# Minibinder variants against a bacterial DUF7768 domain-containing protein

Target sequence: MKKKTVFIAHPIKGDVQDNAKKVLEICKRIHTRNIIPIAPYLVSIQYLDDEIREDRELGIEANLEAFHRKYIDELWLFGDRISPGMEQEVLLAFKFNIPVIPKTDETKRDFIKFMLDNNQAE

Starting binder sequence: MSAAERRRKLMREAFKPVRKVLRRLLKVGERVKAAGEYSEEDLKELEKIKKEFPEAIKEASKFGNEPQVRWFAQLFEFLVEVYLQ

Co-folded model of the target and the binder:
């Protein structure tokens, strides 16, 4: 089986430290010889303040760069909702033909709603 | 209205039938999942959806909109997987 890089999408805003801990636990659970989880925002939140506009913009840009560099094989959705930041990742994944896989009941429901209500005509 | 804006509107309009069929699939799926089984009415509706979805996609695809076609085709398969196995 070939190795694949998986972008772990999860809500972060709000309870940032608790959400970051949840993402780390997810990464530990799924990281194997064949699955490499990535979550660039986990690095950025250590030194960028999301409450400062410029820092937030820098963090978003850095997070989305992985998609532009074609580093990601799949996008996996976790957490209790698809947040606005996660919506950006979903749209980029579709743009670059990256499979989007919701992993929780909540993200499955939100993904269906997002897909049916969102008009991605471009 | 610019040419780009006009094209975006046409794309949105072209996919309205596709979205309608998908909403019907979602509705049946929710019903079946809640009941734990298929009724005869559910099976008849799924037969109609199975026939209508390819036709709706074919009509929408006439506008050279490959990404959107793929997006909705993926959603169809996803709804079947989540609700209908």

All structures and binding effects here were predicted from computer models of the interface, not measured.

## Helix 1 and the middle of helix 3

The R19H mutant was predicted to bind worse than the starting design, which remained the parent sequence. Arg19, on binder helix 1, had only grazed the target's Leu116 and Asn119. The histidine version could not be placed reliably on the target, and such light contacts did not explain the loss.

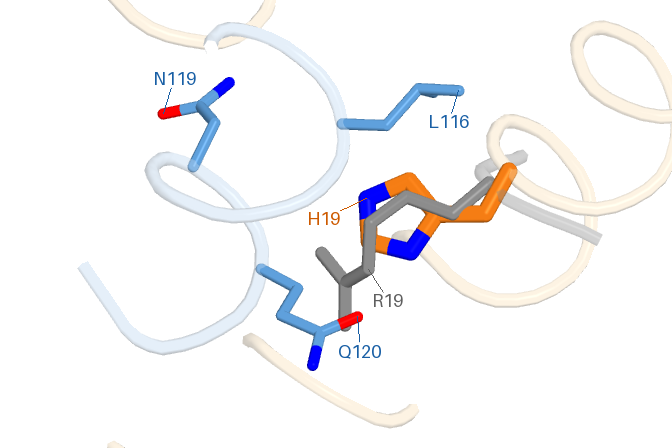
R19H, with the old side chain in gray, the new one in orange, and target residues Leu116, Asn119 and Gln120 in blue. In every panel, a dashed line is a polar contact in that particular model; some don't hold up in repeat predictions, and the text doesn't count them.

On binder helix 3, L75K was computed to be unfavorable. Leu75 had rested against Met115 and Leu116, nonpolar residues on a target helix. No dependable binding arrangement emerged with lysine, possibly because its charged tip would have to shed water to sit on this greasy surface.

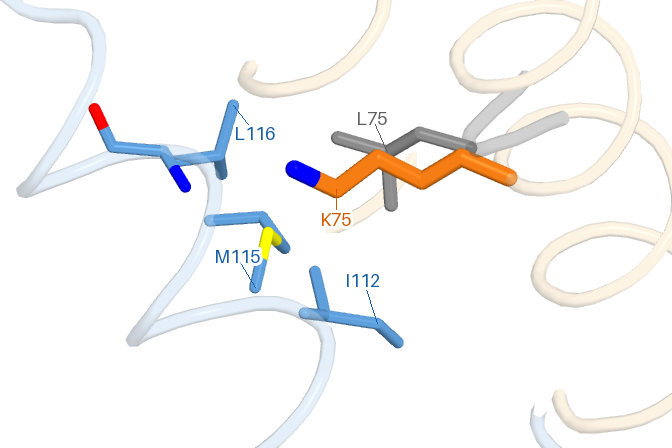
L75K beside target residues Ile112, Met115 and Leu116.

The L75R edit lowered predicted affinity. The model could not settle how this mutant bound, so what replaced leucine's contacts with the target's Met115 and Leu116 was unknown. Arginine, like lysine, is long and positively charged, and probably suited the nonpolar patch poorly for the same reason.

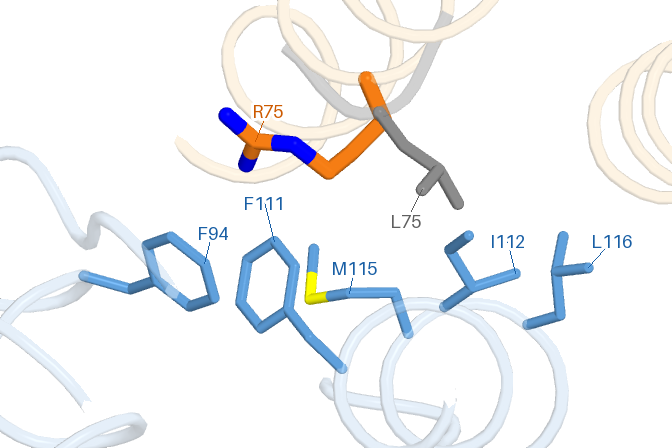
L75R overlaid on the parent's pose, with target residues Phe94, Phe111, Ile112, Met115 and Leu116.

For L75W, the predicted effect was negative, and Leu75 stayed in the parent sequence. Tryptophan is largely hydrophobic, yet it too gave no trustworthy complex. This suggested that the space beside the target's Met115 and Leu116 restricted size as well as charge.

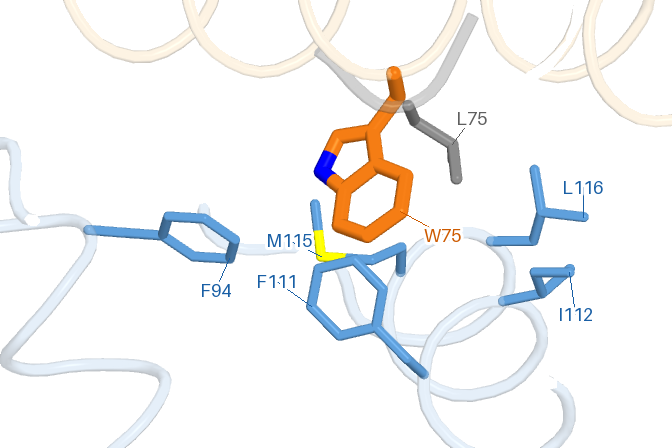
L75W superimposed on the parent's pose, near target residues Phe94, Phe111, Ile112, Met115 and Leu116.

Back on helix 1, the L22M mutant was predicted to bind worse and was dropped. The binder's Leu22 had touched the target's Leu116, whereas the mutant's placement was uncertain. Methionine is also nonpolar, but its flexible, unbranched chain may have been a poor substitute for leucine's shape.

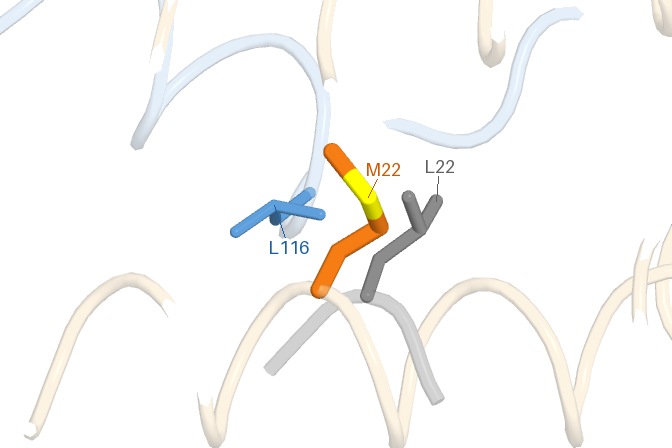
L22M next to target residue Leu116.

## The target-facing side of helix 3

The F78L mutant was predicted to bind far better and became the parent sequence. Leucine met the same target residues as phenylalanine had: Pro102 on a strand, and Lys108, Phe111 and Ile112 on a helix. However, the binder shifted. Its Glu81 formed a salt bridge with the target's Lys108, its Pro67 reached target Asn97, and its Leu75 reached target Ile112. Meanwhile, binder Leu26 parted from target Ile112, and binder Trp71 from target Met115. Trading a rigid ring for a smaller nonpolar side chain plausibly let helix 3 seat more comfortably.

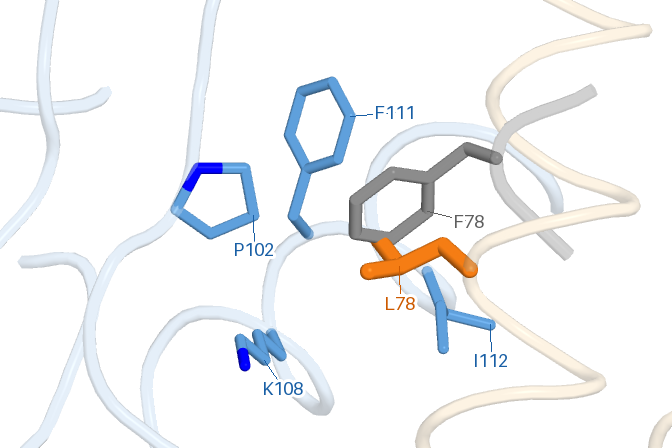
F78L among target residues Pro102, Lys108, Phe111 and Ile112.

With W71R, predicted affinity was higher, and the edit was carried forward. Trp71 had simply leaned against the target's Phe94. Arginine kept that contact and added hydrogen bonds to the Phe94 backbone and to Asn97 in a target loop, while the binder's Phe72 came against target Met115. Arginine combines a hydrocarbon stem with a tip that donates hydrogen bonds, which likely suited this boundary between nonpolar and polar groups.

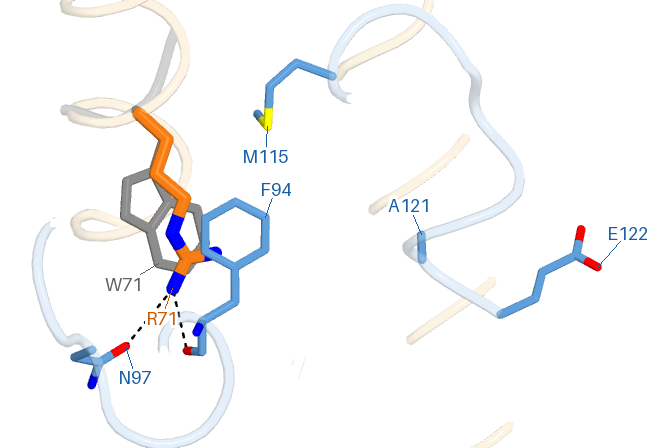
W71R with target residues Phe94, Asn97, Met115, Ala121 and Glu122.

The Q74M edit left predicted binding about the same and was not kept. Gln74 had made a hydrogen bond to the backbone of Val100, on a target strand; methionine instead lay against target Phe111. The binder's Arg71 gained contact with target Met115 but lost its hydrogen bonds to Phe94 and Asn97. Added nonpolar contact may have offset the missing polar bonds.

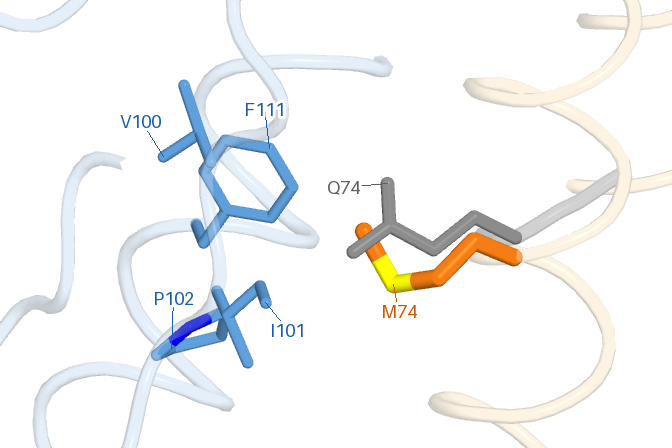
Q74M alongside target residues Val100, Ile101, Pro102 and Phe111.

L78R was computed to be unfavorable, so the parent sequence retained Leu78. Leucine had nestled among the target's Pro102, Lys108 and Ile112, which arginine exchanged for contact with Phe111 and a hydrogen bond to the Val100 backbone. Elsewhere, binder Tyr83 met target Arg109, and binder Arg12 left target Glu122. The new bond apparently did not repay the loss of leucine's fit, or the cost of bringing a positive charge into a largely nonpolar site near Lys108.

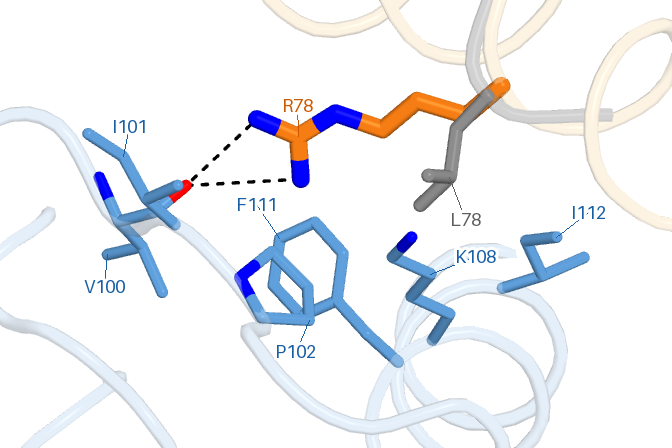
L78R amid target residues Val100, Pro102, Lys108, Phe111 and Ile112.

The predicted effect of L75V was positive, and this mutant became the parent sequence. Valine preserved leucine's contacts with the target's Ile112 and Met115 but no longer reached Leu116. New contacts appeared along helix 3, from the binder's Arg71, Leu78 and Glu81 to the target's Met115, Phe111 and Lys108, respectively. The binder gave up the Arg71 hydrogen bond to target Asn97, as well as contacts from its Leu26 and Val82 to target Leu116 and Ile112. A shorter side chain probably let its neighbors settle closer, consistent with the poorer predictions for lysine, arginine and tryptophan here.

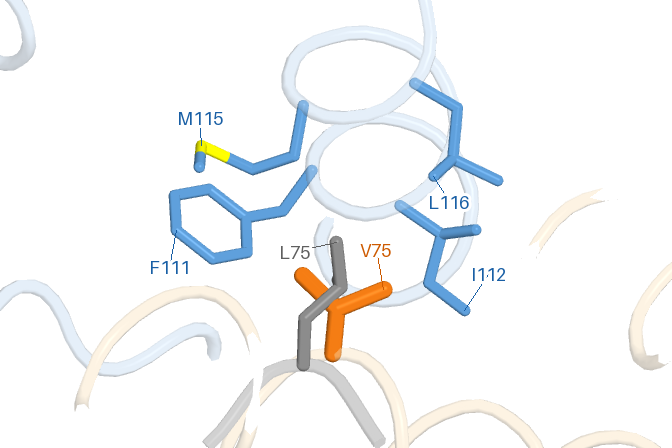
L75V facing target residues Phe111, Ile112, Met115 and Leu116.

The F72W mutant was predicted to bind about as well as the parent sequence, which stayed unchanged. Either ring touched the target's Met115. The binder's Leu26, Arg71 and Val82 recovered the interactions lost with L75V, but its Arg19 and Val75 drew away from target Leu116 and Ile112, respectively. The larger ring seemed to redistribute contacts without a net benefit.

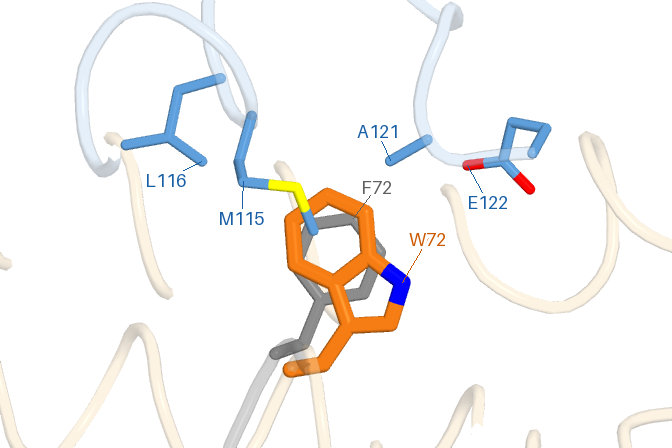
F72W near target residues Met115, Leu116, Ala121 and Glu122.

R70L was computed to be neutral and was not adopted. Although Arg70 had formed a hydrogen bond with the target's Asn97 in the starting design, it had no lasting partner on the target by this stage. Leucine found none either, which fitted the lack of effect.

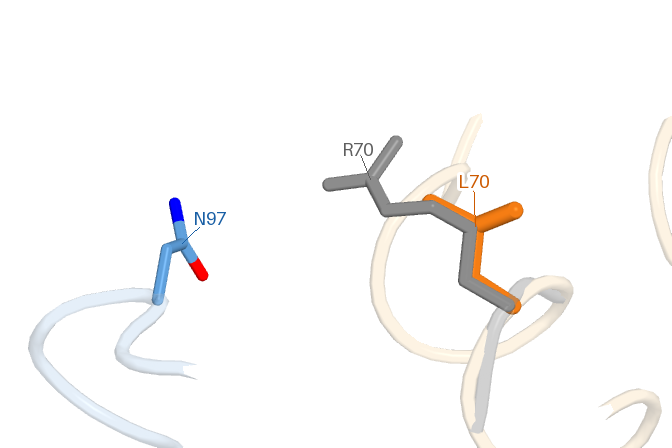
R70L shown with target residue Asn97.

With V75Y, predicted affinity was far lower, and Val75 was retained. Tyrosine touched the target's Phe111 in addition to valine's partners, Ile112 and Met115. However, the binder's Pro67 separated from target Asn97, and its Arg71 lost both the Phe94 backbone bond and contact with Met115. Binder Leu26 and Val82 now met target Lys113 and Asp105, while binder Lys33 came near the similarly charged target Arg109. The bulky ring likely wedged the helix out of position, in keeping with the size limit suggested by tryptophan.

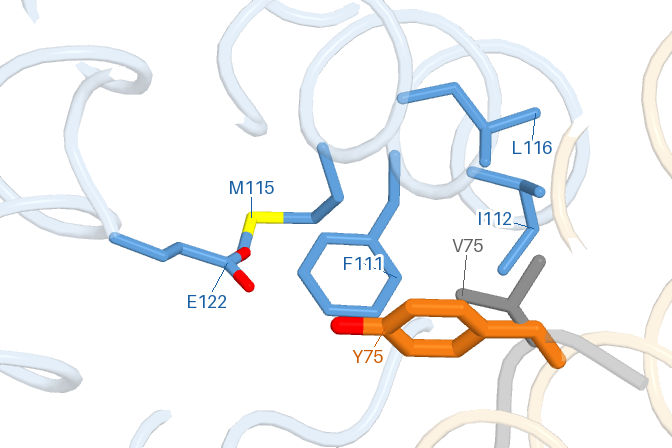
V75Y with target residues Phe111, Ile112, Met115, Leu116 and Glu122.

One helical turn along, L79V made little difference to predicted binding and was left out. Both side chains contacted the target's Ile112, which the binder's Leu26 also reached in the mutant. Shortening leucine thus appeared tolerable here, without the advantage it had brought at position 75.

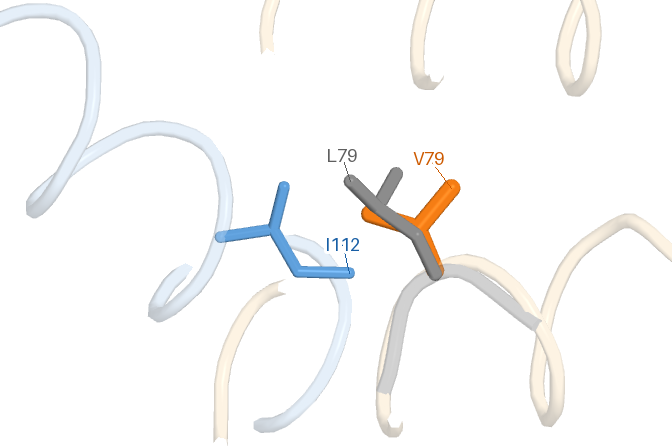
L79V beside target residue Ile112.

The predicted effect of Q74Y was negligible, and Gln74 stayed. Tyrosine replaced the hydrogen bond to the target's Val100 backbone with contacts to Pro102 and Phe111, while the binder's Leu78 lost touch with Pro102. As with methionine, polar bonding and nonpolar contact seemed to trade about evenly, and the ring may partly have taken over surface that Leu78 already covered.

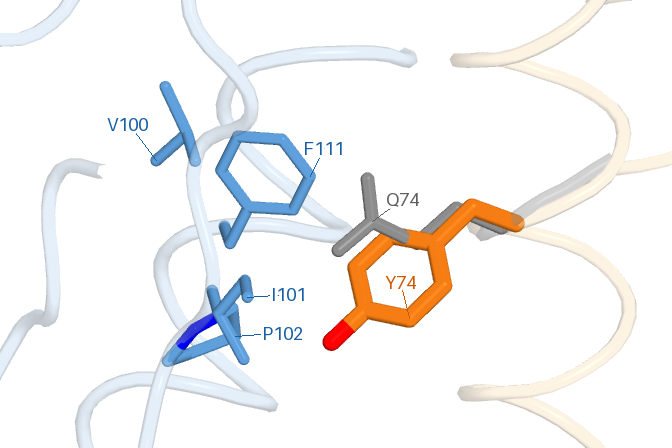
Q74Y next to target residues Val100, Ile101, Pro102 and Phe111.

The R71M mutant was predicted to bind worse and was set aside. Methionine maintained arginine's contacts with the target's Phe94 and Met115 but could not donate a hydrogen bond to the Phe94 backbone. Binder Tyr83 also lost contact with target Arg109. Together with W71R, this pointed to a role for arginine's polar tip, although Q74M had lost the same bond without a net predicted penalty.

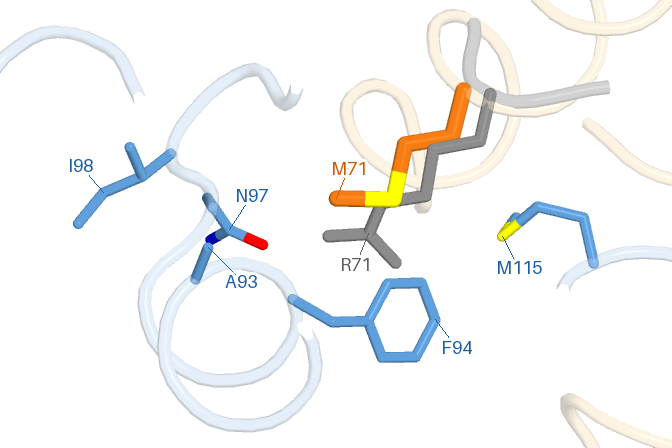
R71M among target residues Ala93, Phe94, Asn97, Ile98 and Met115.

## Helix 1 and the N-terminal end of helix 3

The E13K edit on helix 1 left predicted affinity essentially unchanged and was not carried forward. Neither glutamate nor lysine engaged the target consistently, which probably explained why reversing the charge mattered so little. The binder's Arg71 regained its hydrogen bond to target Asn97, with no evident benefit.

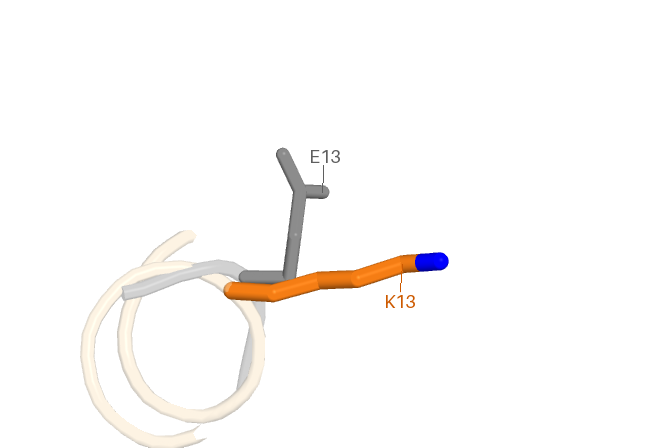
E13K on the binder, with no target residue near enough to be drawn.

G29A was computed to be neutral, and the parent sequence kept Gly29. Alanine generally favors a helix more than glycine does, but neither made persistent contact with the target from this helix 1 position. An added contact between binder Leu26 and target Leu116 brought no clear advantage.

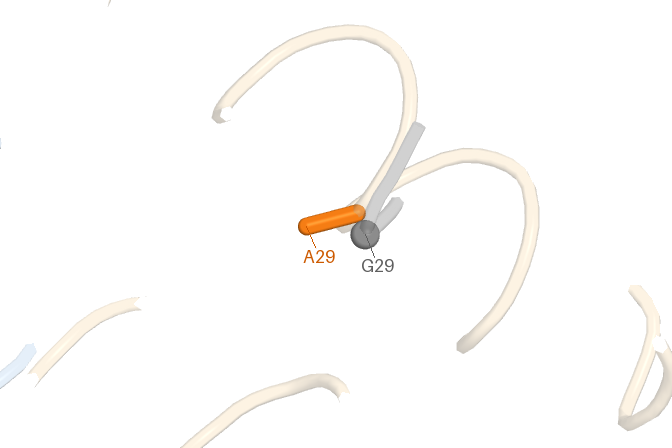
G29A on the binder, with no target residue within drawing range.

The P67N mutant was predicted to bind much like the parent sequence and did not replace it. Pro67, on helix 3, had sat against the target's loop residue Asn97. Asparagine held that contact and added a hydrogen bond to the same residue. Such a bond may yield little at the rim of an interface, where water can satisfy both partners.

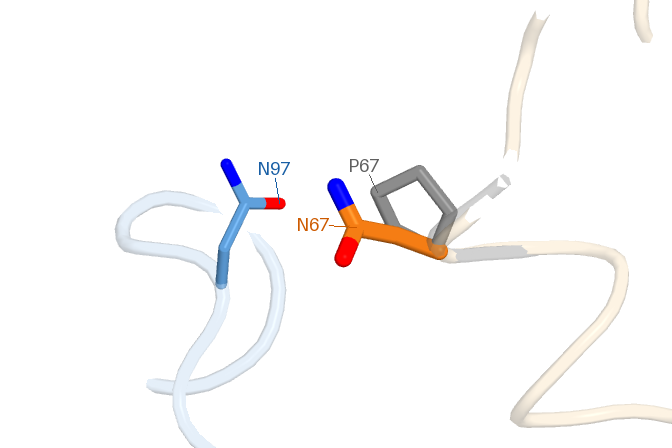
P67N alongside target residue Asn97.

## The interface as a whole

The best design overall combined F78L, W71R and L75V, and was predicted to bind far better than the starting design, with a confidently modelled interface.

Final binder sequence: MSAAERRRKLMREAFKPVRKVLRRLLKVGERVKAAGEYSEEDLKELEKIKKEFPEAIKEASKFGNEPQVRRFAQVFELLVEVYLQ

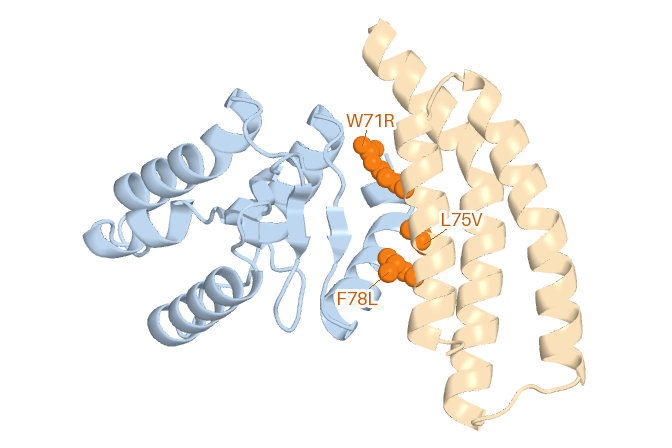
The final complex, with the target in pale blue, the binder in pale orange, and side chains that differ from the start as orange spheres.

The predictions favored a binder helix that laid compact nonpolar side chains against the target's Pro102, Phe111, Ile112 and Met115. Of the residues tried, valine did best at binder position 75 and leucine at 78. Position 71 favored arginine, which could both lie against the target's Phe94 and Met115 and donate a hydrogen bond to the Phe94 backbone.

Around this core, the final model had salt bridges from binder Glu81 and Arg12 to target Lys108 and Glu122, respectively, though neither binder position was edited. On helix 1, Arg19 and Leu22 met the target's Leu116 and were preferred to histidine and methionine. Binder positions 13, 29, 67, 70, 72, 74 and 79 accepted the substitutions tried with little predicted change.

The predictions argued against aromatic bulk or positive charge at binder positions 75 and 78, and against replacing Arg71 with a hydrophobic residue. In the core, they favored side chains small enough to fit over larger ones, even when a larger one touched more of the target.